Student: A leucine on one of the target's helices lies against the binder's CDR3 loop. The target is preprotein translocase subunit SecD from Burkholderiales, possibly just one domain, with this sequence: MHAEDILPDTHDHVERHGVRIRKGTVGAFLANSRLWLDPACPVGQRRAAESALLRDAPALRALGLFDVLTPRDPGLRRLLDLG

The binder is a nanobody, numbered sequentially rather than by an antibody scheme, and starts as: EVQLVESGGGLVQPGGSLRLSCAASGRTDLTTLMAWFRQAPGQEREFVAGIDLLFGETLYADSVRGRFTNSRDNSKNTLYLQMNSLRAEDTAVYYCAATQVYDPDRIRTASHYAYWGQGTLVTVSS

Structure prediction before any mutation:
Amino acid sequence: MHAEDILPDTHDHVERHGVRIRKGTVGAFLANSRLWLDPACPVGQRRAAESALLRDAPALRALGLFDVLTPRDPGLRRLLDLG
Amino acid sequence: EVQLVESGGGLVQPGGSLRLSCAASGRTDLTTLMAWFRQAPGQEREFVAGIDLLFGETLYADSVRGRFTNSRDNSKNTLYLQMNSLRAEDTAVYYCAATQVYDPDRIRTASHYAYWGQGTLVTVSS
Repeated sequence: MHAEDILPDTHDHVERHGVRIRKGTVGAFLANSRLWLDPACPVGQRRAAESALLRDAPALRALGLFDVLTPRDPGLRRLLDLG
Repeated sequence: EVQLVESGGGLVQPGGSLRLSCAASGRTDLTTLMAWFRQAPGQEREFVAGIDLLFGETLYADSVRGRFTNSRDNSKNTLYLQMNSLRAEDTAVYYCAATQVYDPDRIRTASHYAYWGQGTLVTVSS
């Protein structure tokens, strides 16, 4: 199965099990995770990154990401309710 | 923090061209979205063109599609807006904006952007 079969290039999102999954969802998660973890991140930007991570988490669960991977950072695991 | 400085504005005749530059400095390694907005006198700031820095996609307001082109010089941390076939209604102060939070659904939304330049005036007049 190719990434294209999960999220076709002609669409910016698909629905899976009632969850909206945007093209590039894993990339978005990585970018916002890096920002959230940056000790130099301004408070407002960190809070915005946190909100984006929590908003995108259902899509990542629907894709099964956390069935095979887990964040190394304990704070990020706690934020996302991952053991 | 990210600091943005626009340049390249000026007076041009209808049908003419201008190239705007936005030089970025500071923590640009974490920037995920950049955009051009413009504001004409008495109007609200409006979206012109945006770029998704993670995936390289560009978006344009319908009013400028086919006439304006966003591009980026990664070696200089500079975003460009090539404006061709300029019209009187393109007269405005043009602003460069950036944000580090990645939310591409908000690329057209001014309030999503945390960092703004001071603006550069473009006047299209015969």

What is our evidence?

Tutor: Every structure and binding outcome here is computed, not measured. Each variant is compared with the reference, meaning the best design so far.

Student: How does the binder's Q100N+V101N variant stack up against the start?

Tutor: Far behind it in the predictions. In CDR3, Q100 and V101 both rest on that leucine, target L35, and V101 also meets target Q45, A48 and A49. With two asparagines, no reliable binding pose emerges. Short polar amides probably suit this largely nonpolar patch poorly, though neither can be blamed alone.

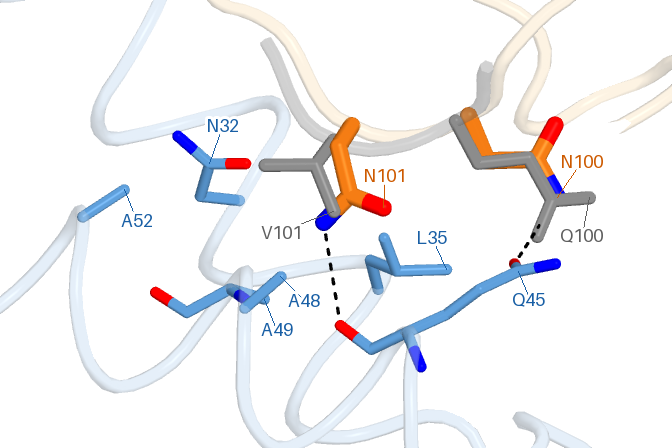
Q100N+V101N near target N32, L35, Q45, A48, A49 and A52, with old side chains gray, new ones orange and target residues blue. Throughout, dashed lines are the polar contacts of just the one model drawn; the text goes by what most predictions agree on, which may be fewer bonds.

Student: Can Q100M be regarded as beneficial?

Tutor: Yes, it is predicted to help, and it becomes the reference. Methionine keeps the contact with target L35 and extends to P42 and Q45, while binder M100 and V101 gain backbone hydrogen bonds to Q45. A flexible, nonpolar chain plausibly settles more closely here than glutamine.

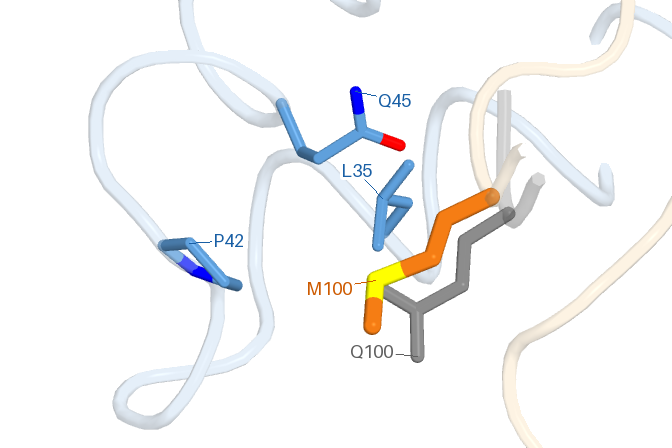
Q100M beside target L35, P42 and Q45.

Student: Does L30M+D105Y improve or worsen binding?

Tutor: Neither; it looks neutral in the model, so the reference stays. In CDR1, L30 only grazes target D38, whereas methionine lies against D38 and C41. In CDR3, tyrosine trades D105's salt bridge with target R22 for packing on R22 and K23 and a hydrogen bond to K23's backbone. The pose shifts, and binder P104 leaves R22. Gains and losses may cancel.

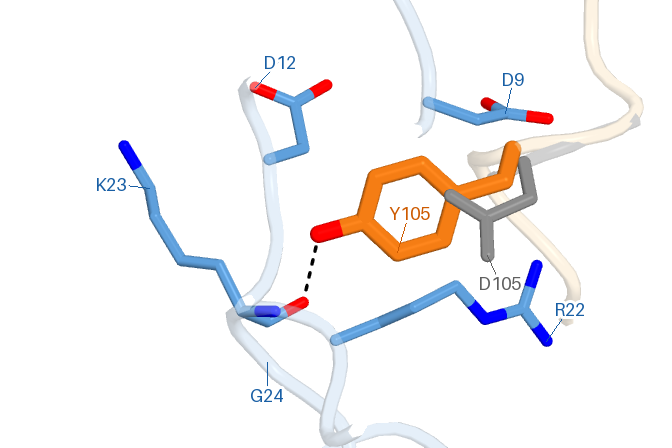
D105Y near target R22, K23 and G24, with the old binder laid onto the new pose.

Student: Would M100K+A114S be preferred over the reference?

Tutor: Yes, it is predicted to bind better, and both substitutions carry forward. Lysine keeps only the contact with target L35, and CDR3 position 114 skims target Q45 as before. Binder positions 99 to 101 lose their hydrogen bonds to Q45, and V101 leaves target A49, but binder L30 now nestles against target R34, L35 and D38. That packing may outweigh the losses, though neither substitution is isolated.

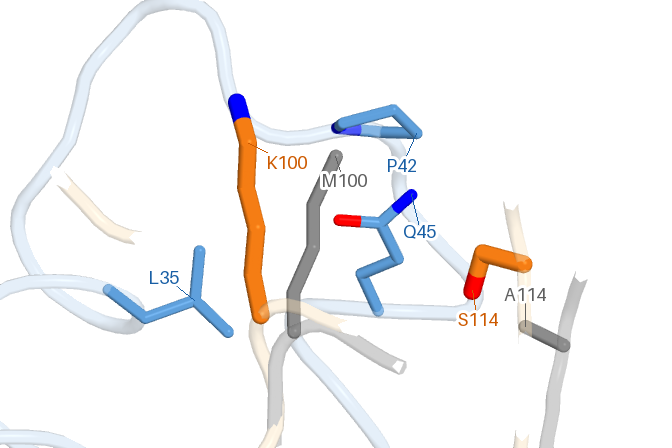
M100K+A114S beside target L35, P42 and Q45.

Student: How does L30I compare?

Tutor: It falls far behind in predicted binding. Leucine fits against target R34, L35 and D38, while the isoleucine variant cannot be placed with confidence. Both are hydrophobic and equal in size, so branching next to the backbone is the likely problem.

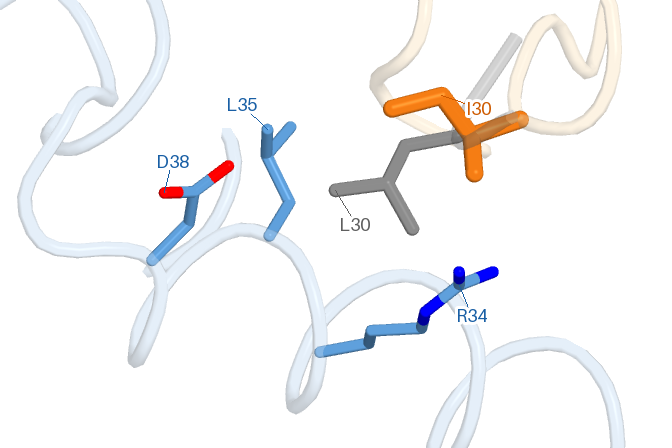
L30I beside target R34, L35 and D38.

Student: Is F55I+A110E beneficial?

Tutor: No, it is computed to be inconsequential and is not kept. In CDR2, F55 covers target G24 and G27, whereas isoleucine meets K23, perhaps an even exchange. CDR3 position 110 has no lasting target contact either way.

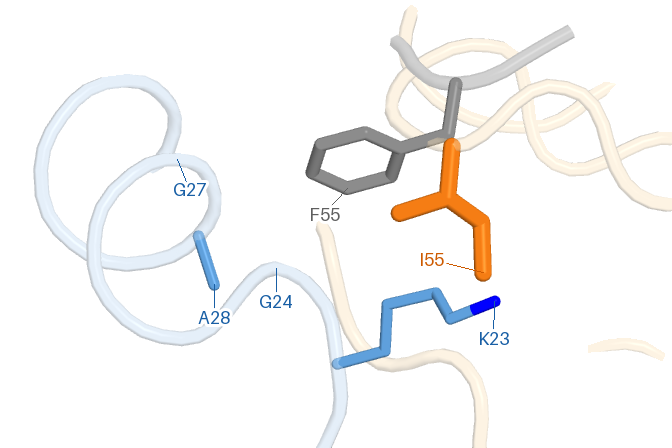
F55I near target K23, G24, G27 and A28.

Student: Can you tell me whether T31I helps or hurts?

Tutor: Neither, by the predictions, so threonine stays. This CDR1 position holds no steady contact with the target before or after, so the extra hydrophobic surface presumably goes unused.

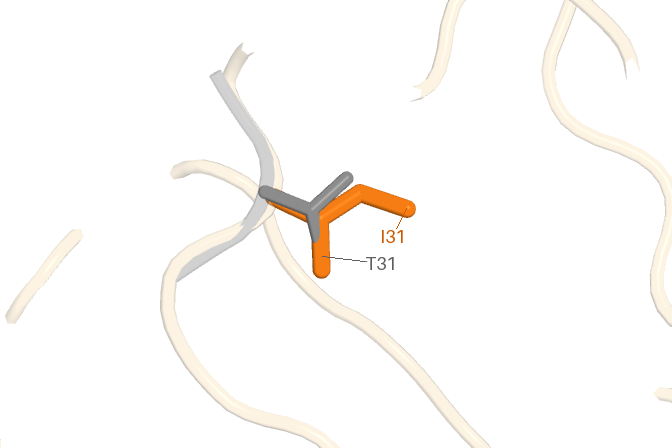
T31I, with no target residue close enough to draw.

Student: Would F55I+T99S be preferred?

Tutor: Yes, its modelled binding is better, and it becomes the reference. Position 55 again moves from target G24 and G27 to K23, while CDR3 position 99 makes no stable target contact as either residue. Since F55I+A110E is neutral, serine may contribute through loop shape, but the contacts do not explain the gain.

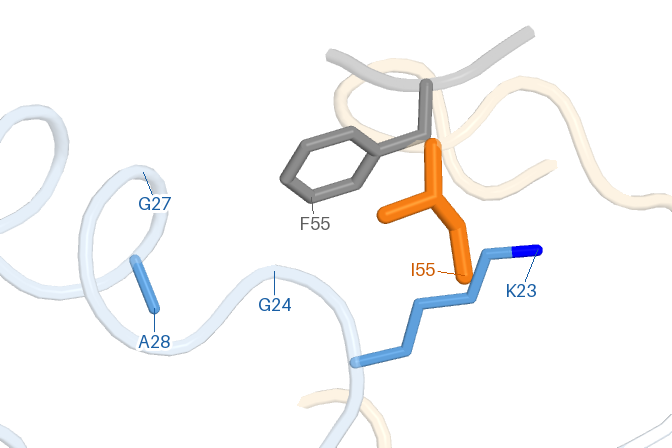
F55I alongside target K23, G24, G27 and A28.

Student: Where does K100R+D103E stand against the reference?

Tutor: Behind it, as predicted binding goes. Arginine stays on target L35 and adds a salt bridge to D38. In CDR3, glutamate preserves D103's bridge to target R55 and adds packing on A52. However, binder L30 loses target L35, and binder L54 loses target A31. Those hydrophobic contacts may be worth more than the additions.

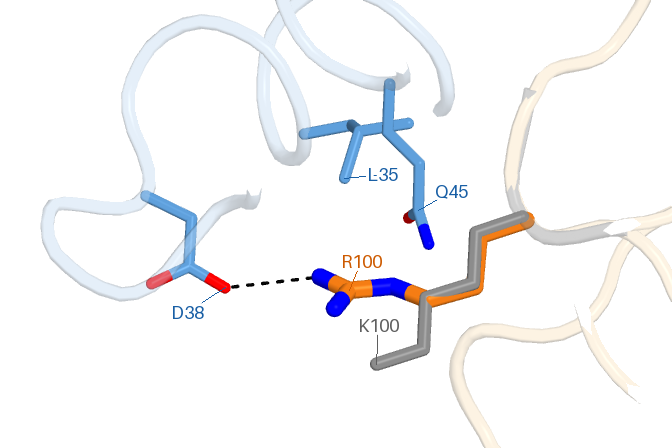
K100R beside target L35, D38 and Q45.

Student: Can V101F+Y102F be counted as beneficial?

Tutor: No, it is predicted to be strongly detrimental. V101 sits among target L35, Q45 and A48, while its neighbour Y102 rests on target A28 and makes a backbone hydrogen bond to N32. The variant has no dependable pose. A ring may be too bulky for valine's place, though losing tyrosine's hydroxyl could also matter.

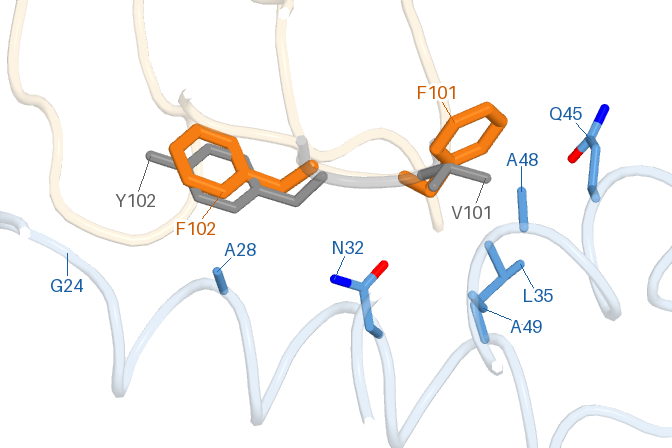
V101F+Y102F near target A28, N32, L35, Q45 and A48.

Student: Does A110E alone improve or worsen binding?

Tutor: Neither; the prediction is neutral, and alanine stays. Neither side chain steadily engages the target, so the added charge apparently finds no partner.

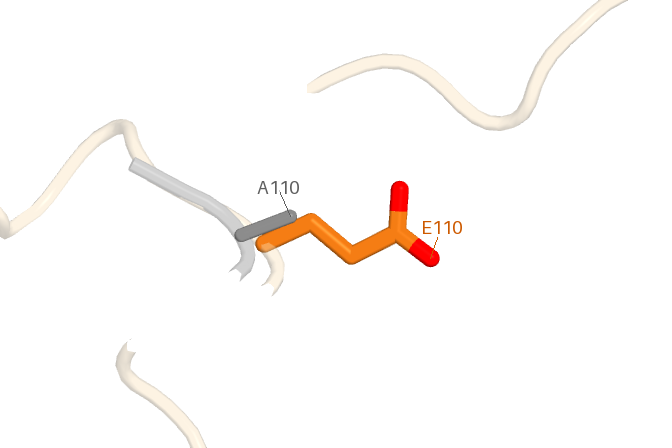
A110E, with no target residue within drawing range.

Student: Would E57Q+Y102Q be favored over the reference?

Tutor: No, the reference is expected to bind far better. In CDR2, E57 forms a salt bridge with target K23, whereas uncharged glutamine merely brushes target D12. Q102 retains tyrosine's contacts with target A28 and N32. Binder L54 and S114 gain packing on target A28 and Q45 respectively, but binder R27 loses its bridge to target D38, and L30 leaves target R34 and L35. Either substitution could be responsible for loosening CDR1.

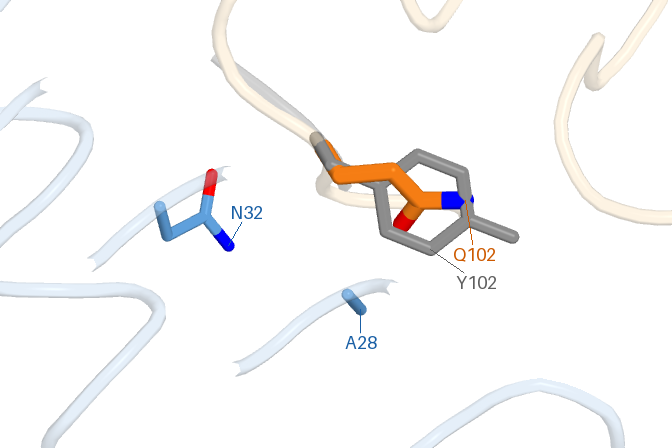
Y102Q beside target A28 and N32.

Student: How does L54G+Y115Q stack up?

Tutor: Far behind, according to the model. L54 in CDR2 covers target A31, and Y115 in CDR3 both lies against target Q45 and hydrogen-bonds to it. After the substitutions, no convincing pose remains. Losing a hydrophobic side chain and a ring probably removes support in two places, whose shares cannot be separated.

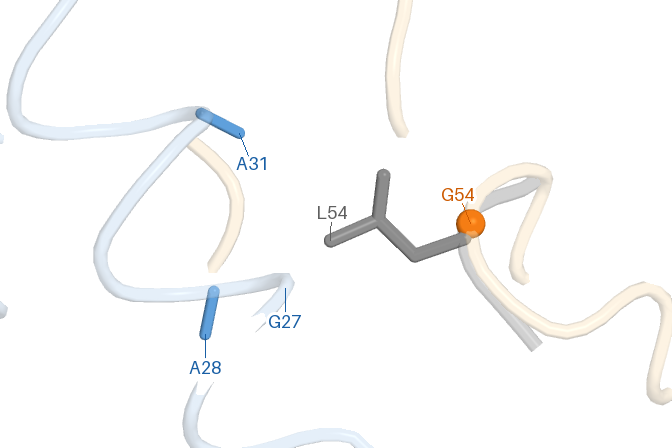
L54G near target G27, A28 and A31.

Student: Is K100I beneficial for engaging the target?

Tutor: No, it is highly detrimental to predicted binding. Isoleucine adds target Q45 to the L35 contact, and binder S114 gains a hydrogen bond to Q45. Yet binder R27, L30 and L54 lose their respective contacts with target D38, L35 and A31. A branched chain here may seat CDR3 in a way that displaces the other loops.

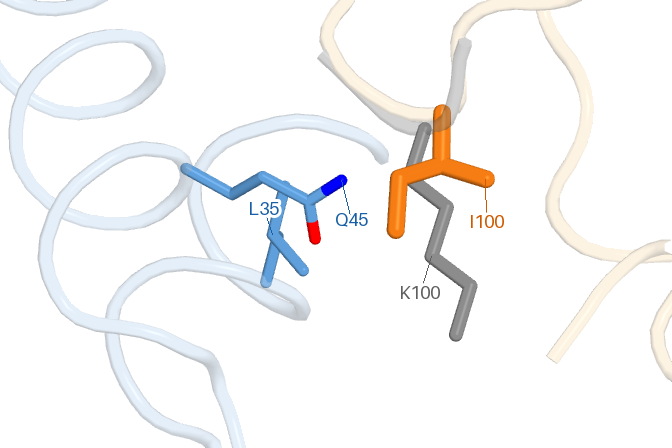
K100I beside target L35 and Q45.

Student: Can you tell me whether D29S+K100L improves or worsens binding to the target?

Tutor: It is predicted to worsen it. In CDR1, serine drops D29's faint contact with target R34, while leucine meets target L35 as lysine does. Binder L54 moves from target A31 to A28, and S114 gains target Q45, but binder L30 loses target L35 and E57 loses its bridge to target K23. This resembles K100I, suggesting that hydrophobicity at 100 is not enough, though D29S may contribute.

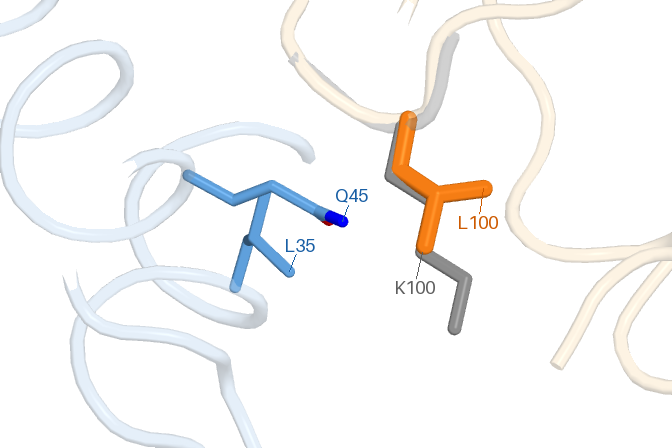
K100L beside target L35 and Q45.

Student: Would T31I be preferred on the current reference?

Tutor: No; neither is predicted to bind better, so the reference stands. Position 31 again lacks a persistent target contact with either side chain.

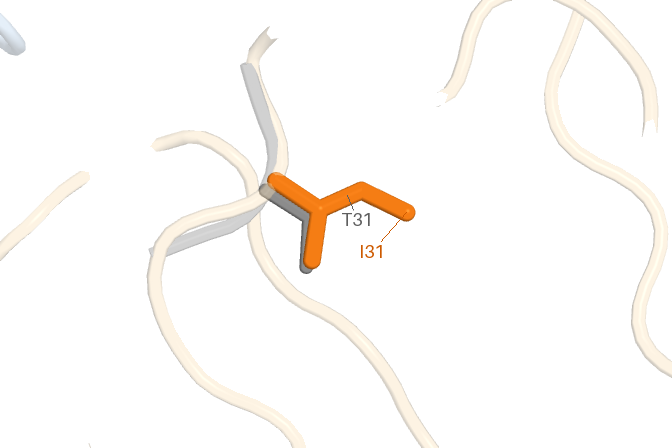
T31I, with no target residue near enough to show.

Student: Which design is best overall?

Tutor: The one carrying F55I+T99S+Q100K+A114S. It is predicted to bind far better than the start, with moderate confidence in its interface. Its sequence is: EVQLVESGGGLVQPGGSLRLSCAASGRTDLTTLMAWFRQAPGQEREFVAGIDLLIGETLYADSVRGRFTNSRDNSKNTLYLQMNSLRAEDTAVYYCAASKVYDPDRIRTASHYSYWGQGTLVTVSS

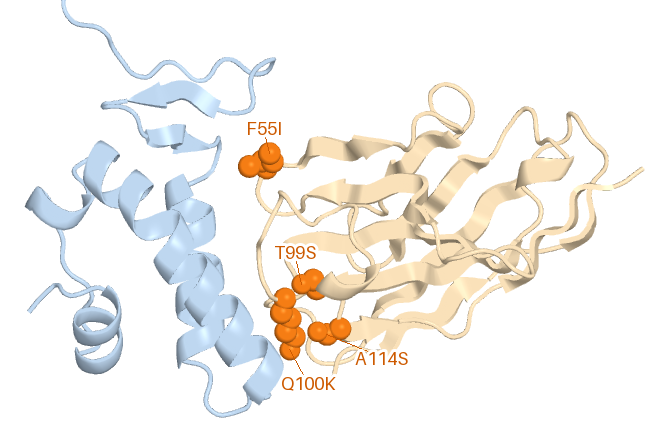
The whole final complex, with the target pale blue, the binder pale orange and side chains that differ from the start as orange spheres.

Student: What does this target want from a binder?

Tutor: The predictions favor well-fitted nonpolar contacts on its helices: binder L30 and V101 around target L35, and binder L54 on target A31. Lysine is favored at binder position 100, seemingly because it meets L35 while leaving the other loops seated. Binder tyrosines 102 and 115 add packing and hydrogen bonds, the first at target A28 and N32, the second at Q45.

Around that core, the favored design pairs charges: binder R27 with target D38, and binder E57, D103 and D105 with target K23, R55 and R22 respectively. Binder I55 and P104 also lean on target K23 and R22.

The predictions argue against isoleucine at binder position 30 or 100. With less certainty, since these come in pairs, they disfavor asparagine, arginine or leucine at 100, asparagine or phenylalanine at 101, and giving up L54, E57, Y102 or Y115. Above all, they disfavor gaining a local contact at the cost of binder L30's hold on target L35.